# Side-chain swaps in a minibinder against a TrmB family transcriptional regulator

Target sequence: MSSPLNNLNSLNLGDLEVAILDQLWREKSATVKTVYSCMRADYGHSTANTIQSAMERLFRKGLLARTKQGHAYSYTPKVSREALVASFMTGMIQRFGSDPATSLSAFVDSNGLDEEALLTINQLIEERRSQGESK

Starting binder sequence: DLREEIAILQEQLGDARRAIRILRREREEGGHHHDEHLNRAIRLLVKFARFFKSQLREVEEELANQ

Folding the sequences together gives this model.
């Protein structure tokens, strides 16, 4: 089974795309028109064309599914909130670069993380290091 | 290169802020204010955001001194 999380690790999602996903998680499914109307009330910016382009990008990235309803597509999210947050966490950890243990240790010492957070961070670091060494 | 470091930190900070927004909306809309796992995740992400913001400031100051 291919994992959507593998695709999420390489995604560059901007604020607009995340806002659209957030709207779709609330609506469960929506057309471009509905998303535009809801976001216009809350954010009062982007044009309908901009929203349409962003939703098409999310569909091409595999984050949305769609079905045709008359003359418009209805979009549904393919990923959960938790999966997307996990992908952001993984990306943040991977970007600690060639010396992630030192950088992460400084972060922990500065911020007073609890034991569960430290174990989670260490597990992610060990998984990244194992993958890098086998390559 | 300091400019590349700035770009990486900006991306990390953005990801942290977006993740925080997502989880806060889930807590608000789901009535999950007493979900300890959700609250811990939000607190961890806030700490990441503060760390990346601090690092970004330091690198930006270093670039300005060149």
């Amino acid at each position: 089974m291919s994992s959507p999380l593998n695709n999420l690790n390489s995604l560059n999602l901007g604020d607009l795309e995340v806002a659209i996903l957030d709207q779709l998680w609330r609506e469960k499914s929506a057309t471009v028109k509905t998303v535009y109307s809801c976001m216009r009330a809350d954010y009062g910016h982007s044009t309908a064309n901009t929203i349409q382009s962003a939703m098409e990008r999310l569909f091409r990235k595999g984050l949305l599914a769609r079905t045709k309803q008359g003359h418009a597509y209805s979009y549904t999210p393919k990923v959960s909130r938790e999966a997307l947050v996990a992908s952001f966490m993984t990306g943040m950890i991977q970007r600690f670069g060639s010396d992630p243990a030192t950088s992460l240790s400084a972060f922990v010492d500065s911020n007073g993380l609890d034991e569960e957070a430290l174990l989670t961070i260490n597990q992610l670091i060990e998984e990244r290091r194992s993958q890098g060494e086998s390559k | 290169d300091l400019r590349e470091e700035i770009a990486i930190l900006q991306e990390q900070l953005g990801d942290a802020r977006r993740a925080i927004r997502i989880l806060r909306r889930e807590r608000e809309e789901g009535g999950h204010h007493h979900d300890e796992h959700l609250n811990r995740a939000i607190r961890l992400l806030v700490k990441f955001a503060r760390f990346f913001k601090s690092q970004l400031r330091e690198v930006e100051e270093e670039l300005a001194n060149q």

The site on this TrmB family regulator is mostly helical. Its nonpolar surface runs from Val18 and Trp25 through Val85, Phe88, Met89 and Met92 to Phe96 and Phe107, bordered by the charges of Asp15, Asp22, Arg26, Arg81, Glu82, Arg95 and Glu116. The 66-residue binder lays two helices across it.

All structures and binding effects here are computed predictions, and however reasonable they look, none has been measured. Each mutant is made from the working design, the best so far, and its swaps are carried forward only where stated.

(1) D15N removes the charge from binder Asp15, a first-helix residue that lies against target Phe88 and forms a salt bridge with Arg95. The modelled interface improves, and the swap is kept. Asn15 gives up the bridge but stays on Phe88, while binder Ala16 gains contact with target Met92. A neutral amide is probably less costly to bury beside these nonpolar groups than a carboxylate.

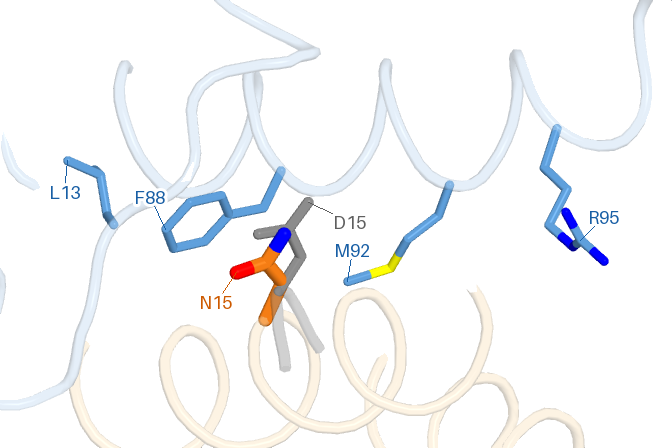
D15N, with the old side chain in gray, the new one in orange, and target Leu13, Phe88, Met92 and Arg95 in blue. The close-ups each come from a single predicted structure, whose polar contacts are dashed; only those that persist from model to model count as bonds in the text.

(2) F51Y adds a hydroxyl to binder Phe51, which reaches from the second helix to target Phe96, Ala106, Phe107 and Ser110. The modelled interface is essentially unchanged, so Phe51 stays. Tyr51 retains only the two phenylalanines, which suggests that the smaller partners contribute little.

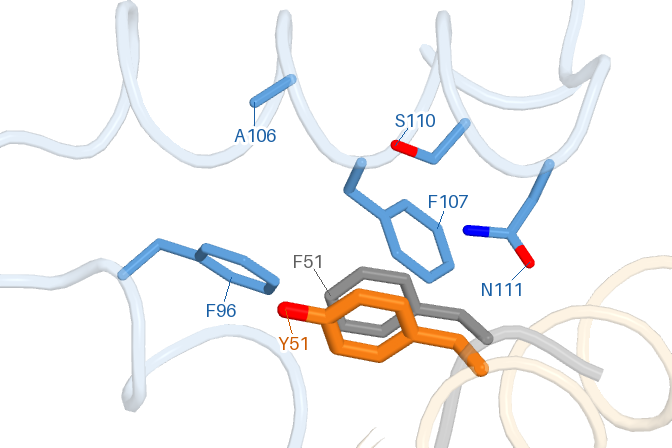
F51Y beside target Phe96, Ala106, Phe107 and Ser110.

(3) E26Q/E58R alters both binder helices. Glu26 rests on target Arg81, close to the like charge of Glu82, while binder Glu58 has no lasting target contact. The pair improves the modelled interface and enters the working design. Gln26 keeps Arg81 and hydrogen-bonds to Glu82, whereas Arg58 finds no partner. Relief of repulsion is the likely reason, although neither swap is tested alone.

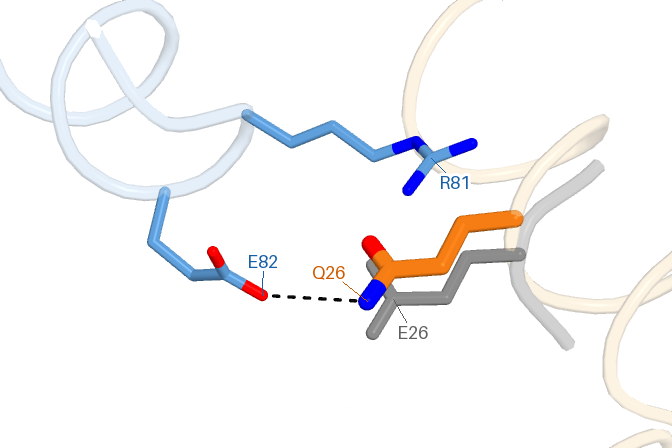
E26Q with target Arg81 and Glu82.

(4) R21S/F48I replaces binder Arg21, salt-bridged to target Asp15, and binder Phe48, nestled among target Met89, Met92, Ile93, Phe96 and Phe107. The modelled interface deteriorates sharply. Ser21 makes no steady contact, and Ile48 reaches only Phe96. The smaller, branched side chain probably underfills this hydrophobic patch, though the lost bridge may also count.

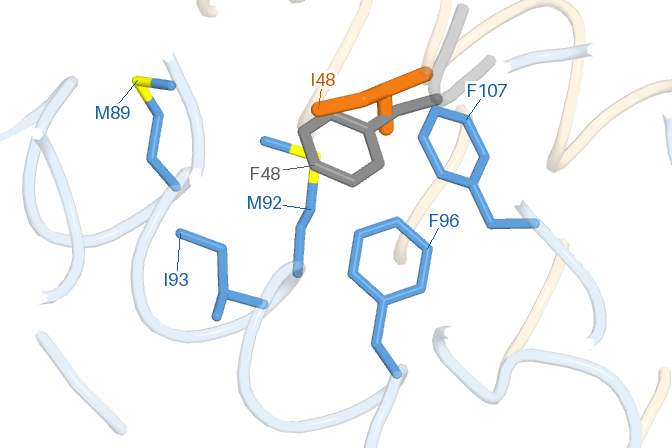
F48I among target Met89, Met92, Ile93, Phe96 and Phe107.

(5) E29D shortens Glu29 in the binder loop, which pairs with target Arg26 and Arg81 and lies near Asp22. The modelled interface holds level, and Glu29 remains. Asp29 keeps the Arg26 bridge but is no longer close to Arg81 or Asp22, so a lost attraction and a lost repulsion may cancel.

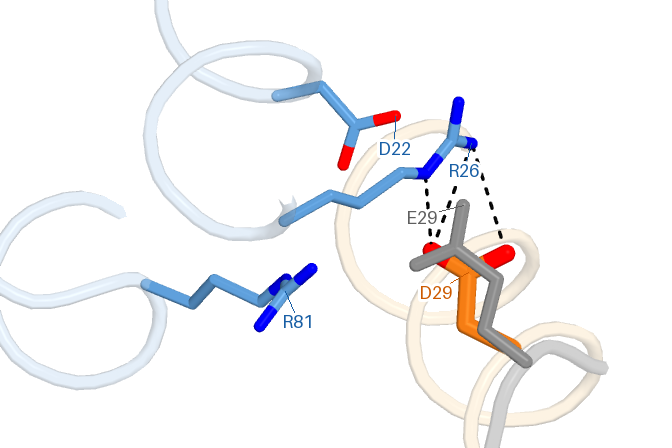
E29D near target Asp22, Arg26 and Arg81.

(6) E29L puts a nonpolar side chain in place of the same arginine-bridging glutamate. This time the modelled interface deteriorates. Leu29 still leans on target Arg26 but cannot form a salt bridge. Taken with the aspartate result, this suggests that negative charge matters more here than length.

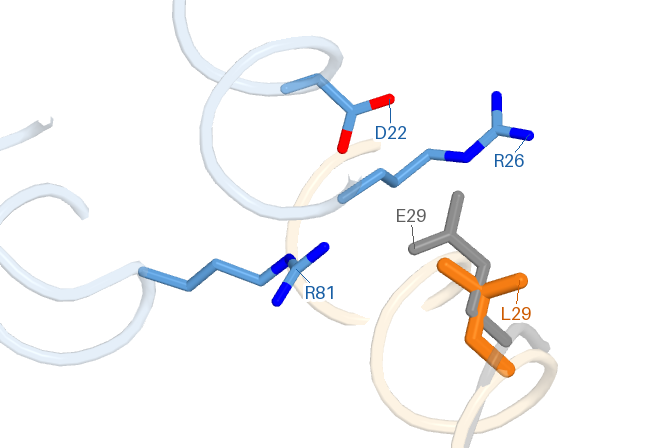
E29L near target Asp22, Arg26 and Arg81.

(7) F51V removes the ring of binder Phe51, which now touches target Phe96, Thr102, Ala106 and Phe107. There is no appreciable change in the modelled interface, and the swap is set aside. Val51 meets target Phe107 and Asn111, while binder Leu45 and Lys47 pick up target Met92 and Leu113, respectively. These contacts may compensate for the smaller side chain.

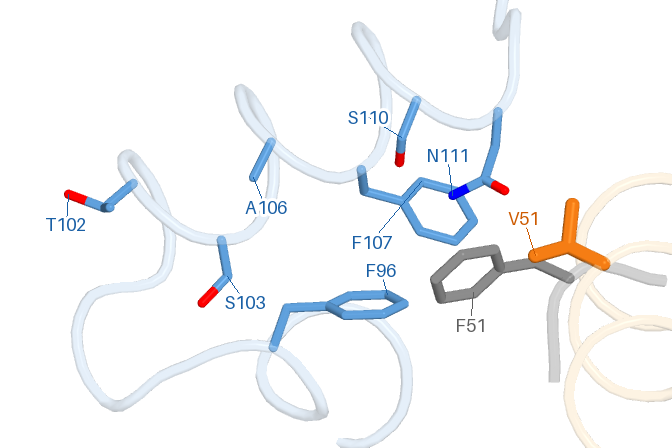
F51V with target Phe96, Thr102, Ala106, Phe107 and Asn111.

(8) Q12N/E28A shortens two residues of the binder's first helix: Gln12, which lies on target Met92 and Arg95, and Glu28, which has no steady partner. The modelled interface improves, and both swaps are retained. Asn12 keeps Met92 and hydrogen-bonds to the Arg95 backbone, binder Glu11 gains a salt bridge to Arg95, and Ala28 stays free. The shorter amide may fit this spot better, but a contribution from Ala28, a good helix former, cannot be excluded.

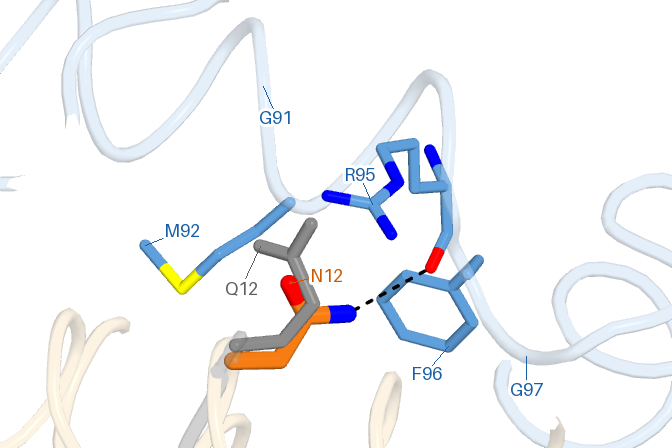
Q12N beside target Gly91, Met92, Arg95 and Phe96.

(9) N15Q/Q26E lengthens binder Asn15, on target Phe88, and restores the charge at binder Gln26, which touches target Arg81 and hydrogen-bonds to Glu82. The result is a deterioration of the modelled interface. Gln15 adds contact with target Met92, but Glu26 trades the hydrogen bond for a like-charge encounter. Renewed repulsion would agree with mutant 3, although the effect of Gln15 is not separated.

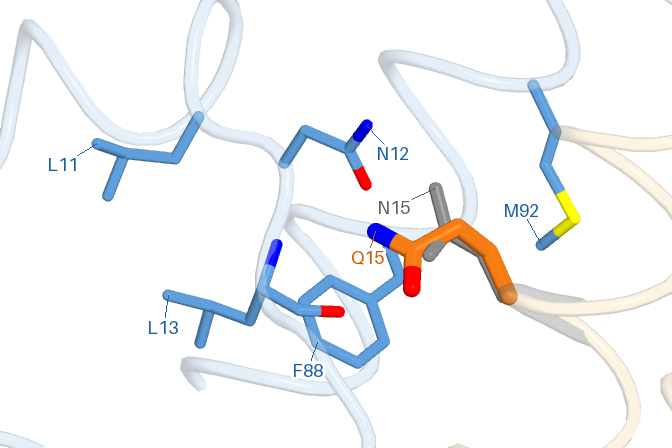
N15Q with target Leu13, Phe88 and Met92.

(10) R40L/L44K moves a positive charge along the binder's second helix. Arg40 only grazes target Glu116, Thr120 and Gln123, while binder Leu44 sits against target Met89. The modelled interface deteriorates severely. The binder can no longer be placed reliably, so there are no new contacts to interpret. One possible cause is the cost of burying lysine against a nonpolar surface.

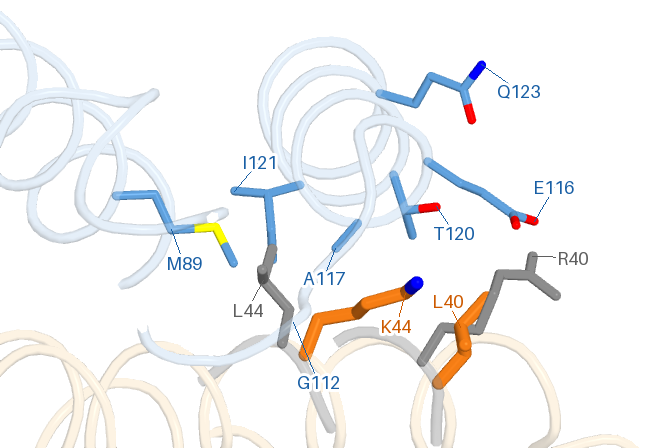
R40L/L44K with target Met89, Glu116, Thr120 and Gln123.

(11) E11Y/E29W substitutes aromatics for two binder acids: Glu11, paired with target Arg95, and Glu29, paired with target Arg26 and Arg81. A large deterioration of the modelled interface follows. Tyr11 hydrogen-bonds to the backbone of target Asn9 and Ser10, and Trp29 rests on Arg26. These contacts apparently do not repay the salt bridges lost at both positions.

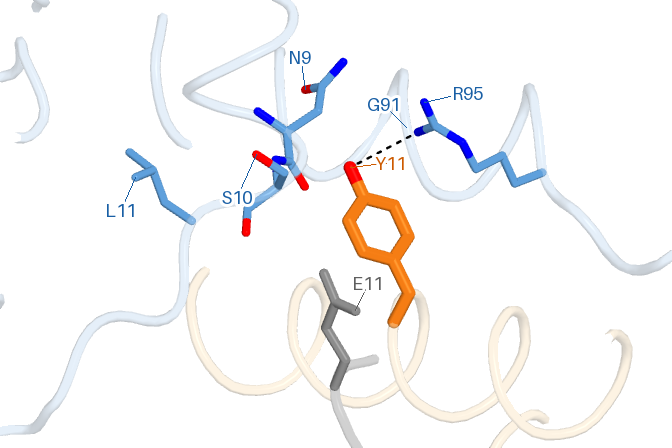
E11Y with target Asn9, Ser10 and Arg95.

(12) A19G/L44E removes the methyl of binder Ala19, which touches target Val85, and puts an acid in place of binder Leu44, on target Met89. The modelled interface deteriorates markedly. Gly19 scarcely reaches the target. Glu44 leaves Met89 for target Leu113, Asp114 and Ala117, hydrogen-bonding to the Asp114 backbone but lying near its negative charge. Lost nonpolar contact, repulsion and a helix loosened by glycine could all contribute.

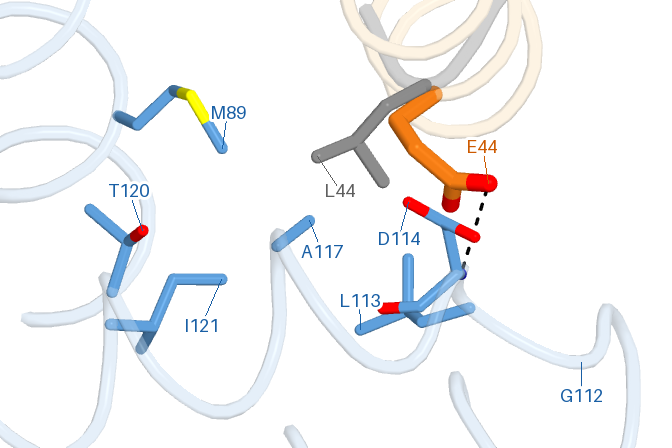
L44E with target Met89, Leu113, Asp114 and Ala117.

(13) I22F/F51Y enlarges binder Ile22, enclosed by target Val18, Trp25, Arg81 and Val85, and binder Phe51, on target Phe96, Ala106 and Phe107. The modelled interface deteriorates greatly, and no dependable arrangement of the complex emerges. Because F51Y alone is neutral in an earlier background, the likelier cause is a ring too bulky for the space around position 22.

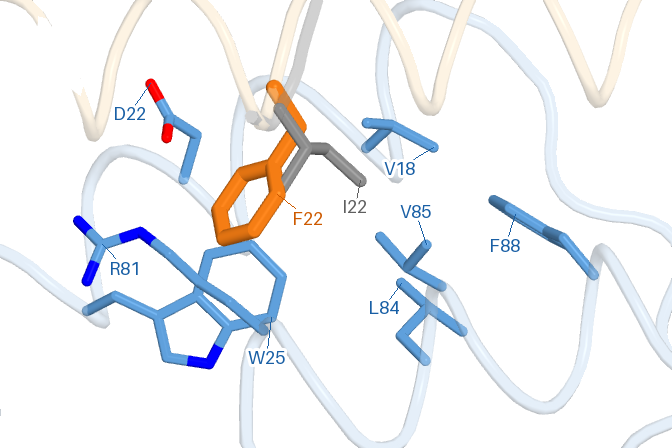
I22F laid onto the earlier design's pose, with target Val18, Trp25, Arg81 and Val85.

(14) N12H/A19M changes binder Asn12, which contacts target Met92 and the Arg95 backbone, and binder Ala19, on target Val85. With this pair the modelled interface deteriorates steeply. Met19 adds target Phe88, but His12 lacks the backbone hydrogen bond. Binder Ile8 and Glu11 also lose Arg95, and binder Ala16 loses Met92, as though the added bulk displaces the first helix.

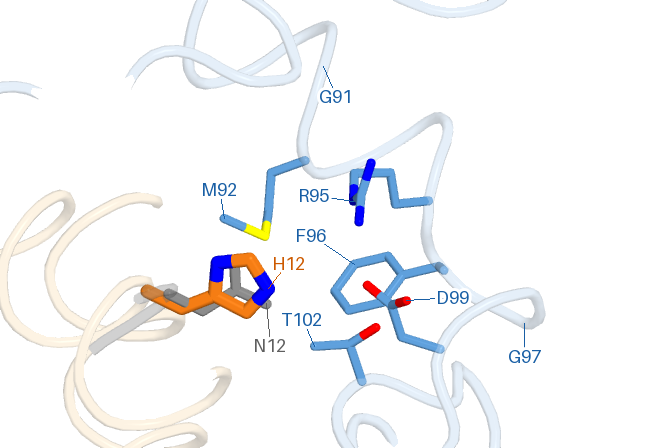
N12H beside target Gly91, Met92, Arg95 and Phe96.

(15) R40K/A41G alters neighbors on the binder's second helix. Arg40 brushes target Glu116, Thr120 and Gln123, and Ala41 just reaches Thr120. The modelled interface neither improves nor deteriorates appreciably, so the working design stands. Lys40 settles against Glu116 and Gly41 remains marginal, consistent with a peripheral role for both positions.

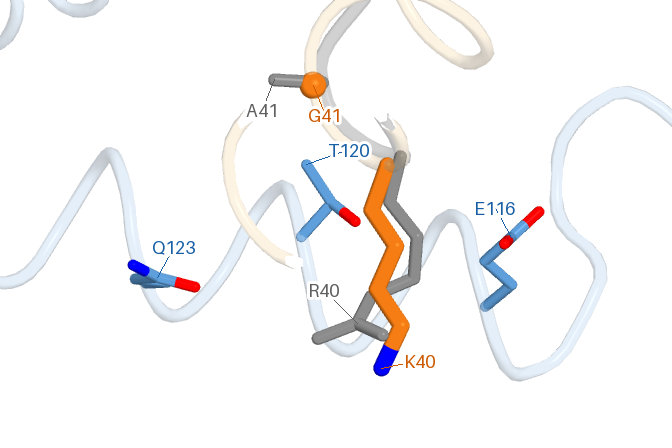
R40K/A41G with target Glu116, Thr120 and Gln123.

(16) R21F/Q55N replaces binder Arg21, by now only skimming target Asp15, Val18, Ala19 and Tyr43, and binder Gln55, which has no stable contact. The modelled interface improves, and both swaps are carried forward. Phe21 lies against target Val18 and Asp22, binder Arg25 also packs against Asp22, and Asn55 has no steady partner. A seated ring plausibly offers more than a loosely held arginine, though the swaps are not separated.

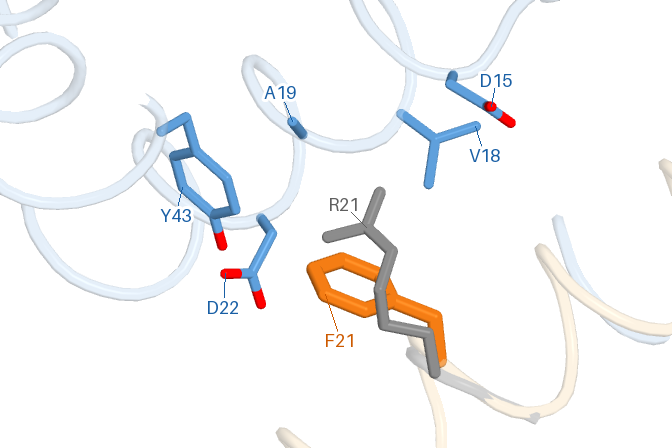
R21F with target Asp15, Val18, Ala19, Asp22 and Tyr43.

(17) L45N puts a polar amide in place of binder Leu45, a second-helix residue on target Met89. The modelled interface improves, and Asn45 joins the working design. It still touches Met89, while binder Leu44 gains target Phe107 and binder Lys47 hydrogen-bonds to the backbone of target Asn111. Binder Asn12 loses its backbone hydrogen bond, and binder Arg43 its bridge to target Glu116. The helix may have shifted, but the contacts do not clearly explain the gain.

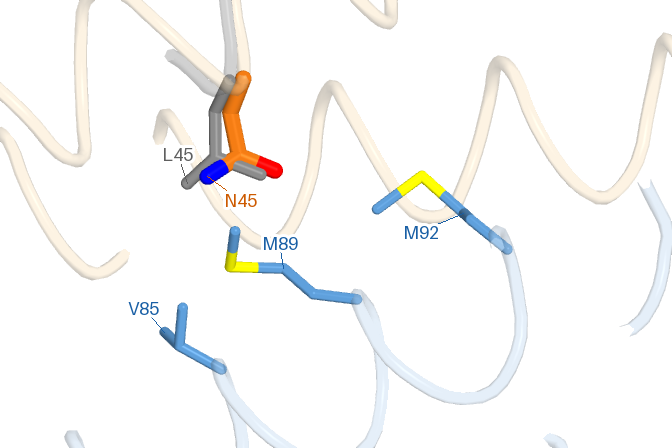
L45N beside target Val85, Met89 and Met92.

(18) N12Y/F48M adds a ring at binder Asn12, on target Met92, and removes one at binder Phe48, among target Met92, Ile93, Phe96 and Phe107. The modelled interface deteriorates substantially. Tyr12 gains packing and a hydrogen bond with target Arg95, but binder Glu11 loses its bridge there. Met48 misses Ile93, and binder Lys47 loses its bond to target Asn111. Either crowding at position 12 or poorer filling at 48 could be responsible.

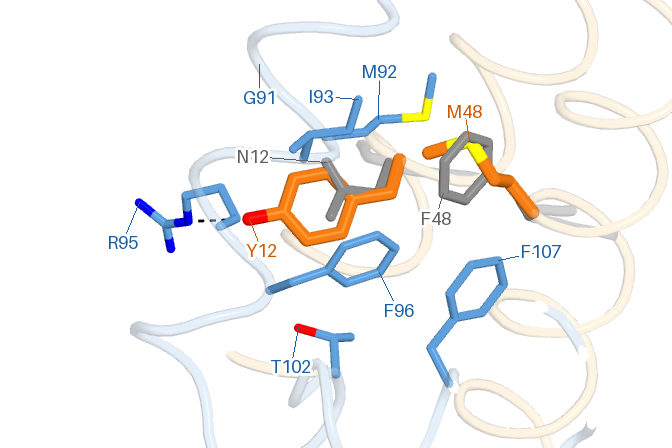
N12Y/F48M with target Met92, Ile93, Arg95, Phe96 and Phe107.

(19) N12F/F21M replaces binder Asn12, on target Met92, and binder Phe21, on target Val18 and Asp22. Here the modelled interface deteriorates by a wide margin. Phe12 spreads over target Met92, Arg95 and Thr102, but Met21 hardly reaches Val18. Binder Ala16, Arg18 and Ile22 lose target Met92, Phe88 and Leu84, respectively, suggesting that one or both swaps unseat the first helix.

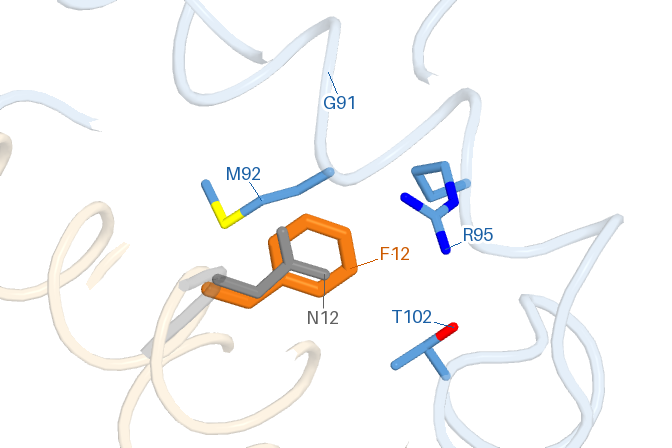
N12F beside target Gly91, Met92, Arg95 and Thr102.

The best design overall is mutant 17, which carries Q12N/D15N/R21F/E26Q/E28A/L45N/Q55N/E58R. Its modelled interface is confidently predicted and greatly improved over the start.

Final binder sequence: DLREEIAILQENLGNARRAIFILRRQRAEGGHHHDEHLNRAIRLNVKFARFFKSNLRRVEEELANQ

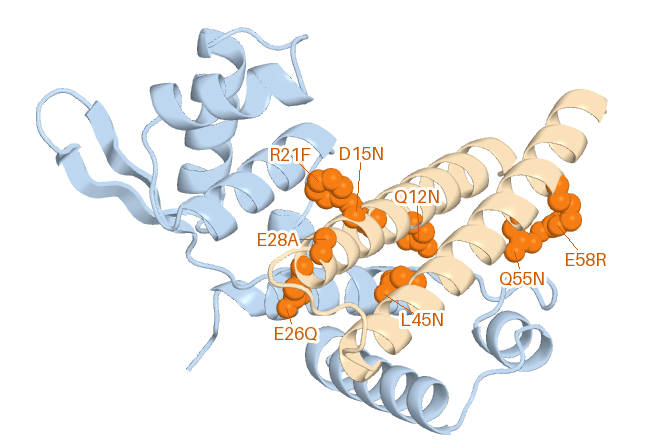
The whole final complex, with the target in pale blue, the binder in pale orange and the side chains that differ from the start as orange spheres.

The predictions favor a binder with closely fitted nonpolar anchors. Ile22 sits among target Val18, Trp25 and Val85, Phe48 covers target Met92, Ile93, Phe96 and Phe107, and Leu44 meets target Met89. Alanine appears to suit binder position 19 and phenylalanine position 21, while position 51 accepts phenylalanine, tyrosine or valine.

Around these anchors, neutral amides are favored: asparagine at binder positions 15 and 45, each supported by a single swap, and probably asparagine at 12 and glutamine at 26, the latter beside target Glu82. Binder position 29 prefers an acid facing target Arg26 and Arg81. The final model also pairs binder Glu11, Arg18 and Arg25 with target Arg95, Asp15 and Asp22, respectively.

The predictions argue against removing the charge at binder position 29. On the less certain evidence of paired swaps, they also disfavor rings at 11, 12 or 22, glycine or methionine at 19, an acid at 26, either charge at 44, and loss of the ring at 48.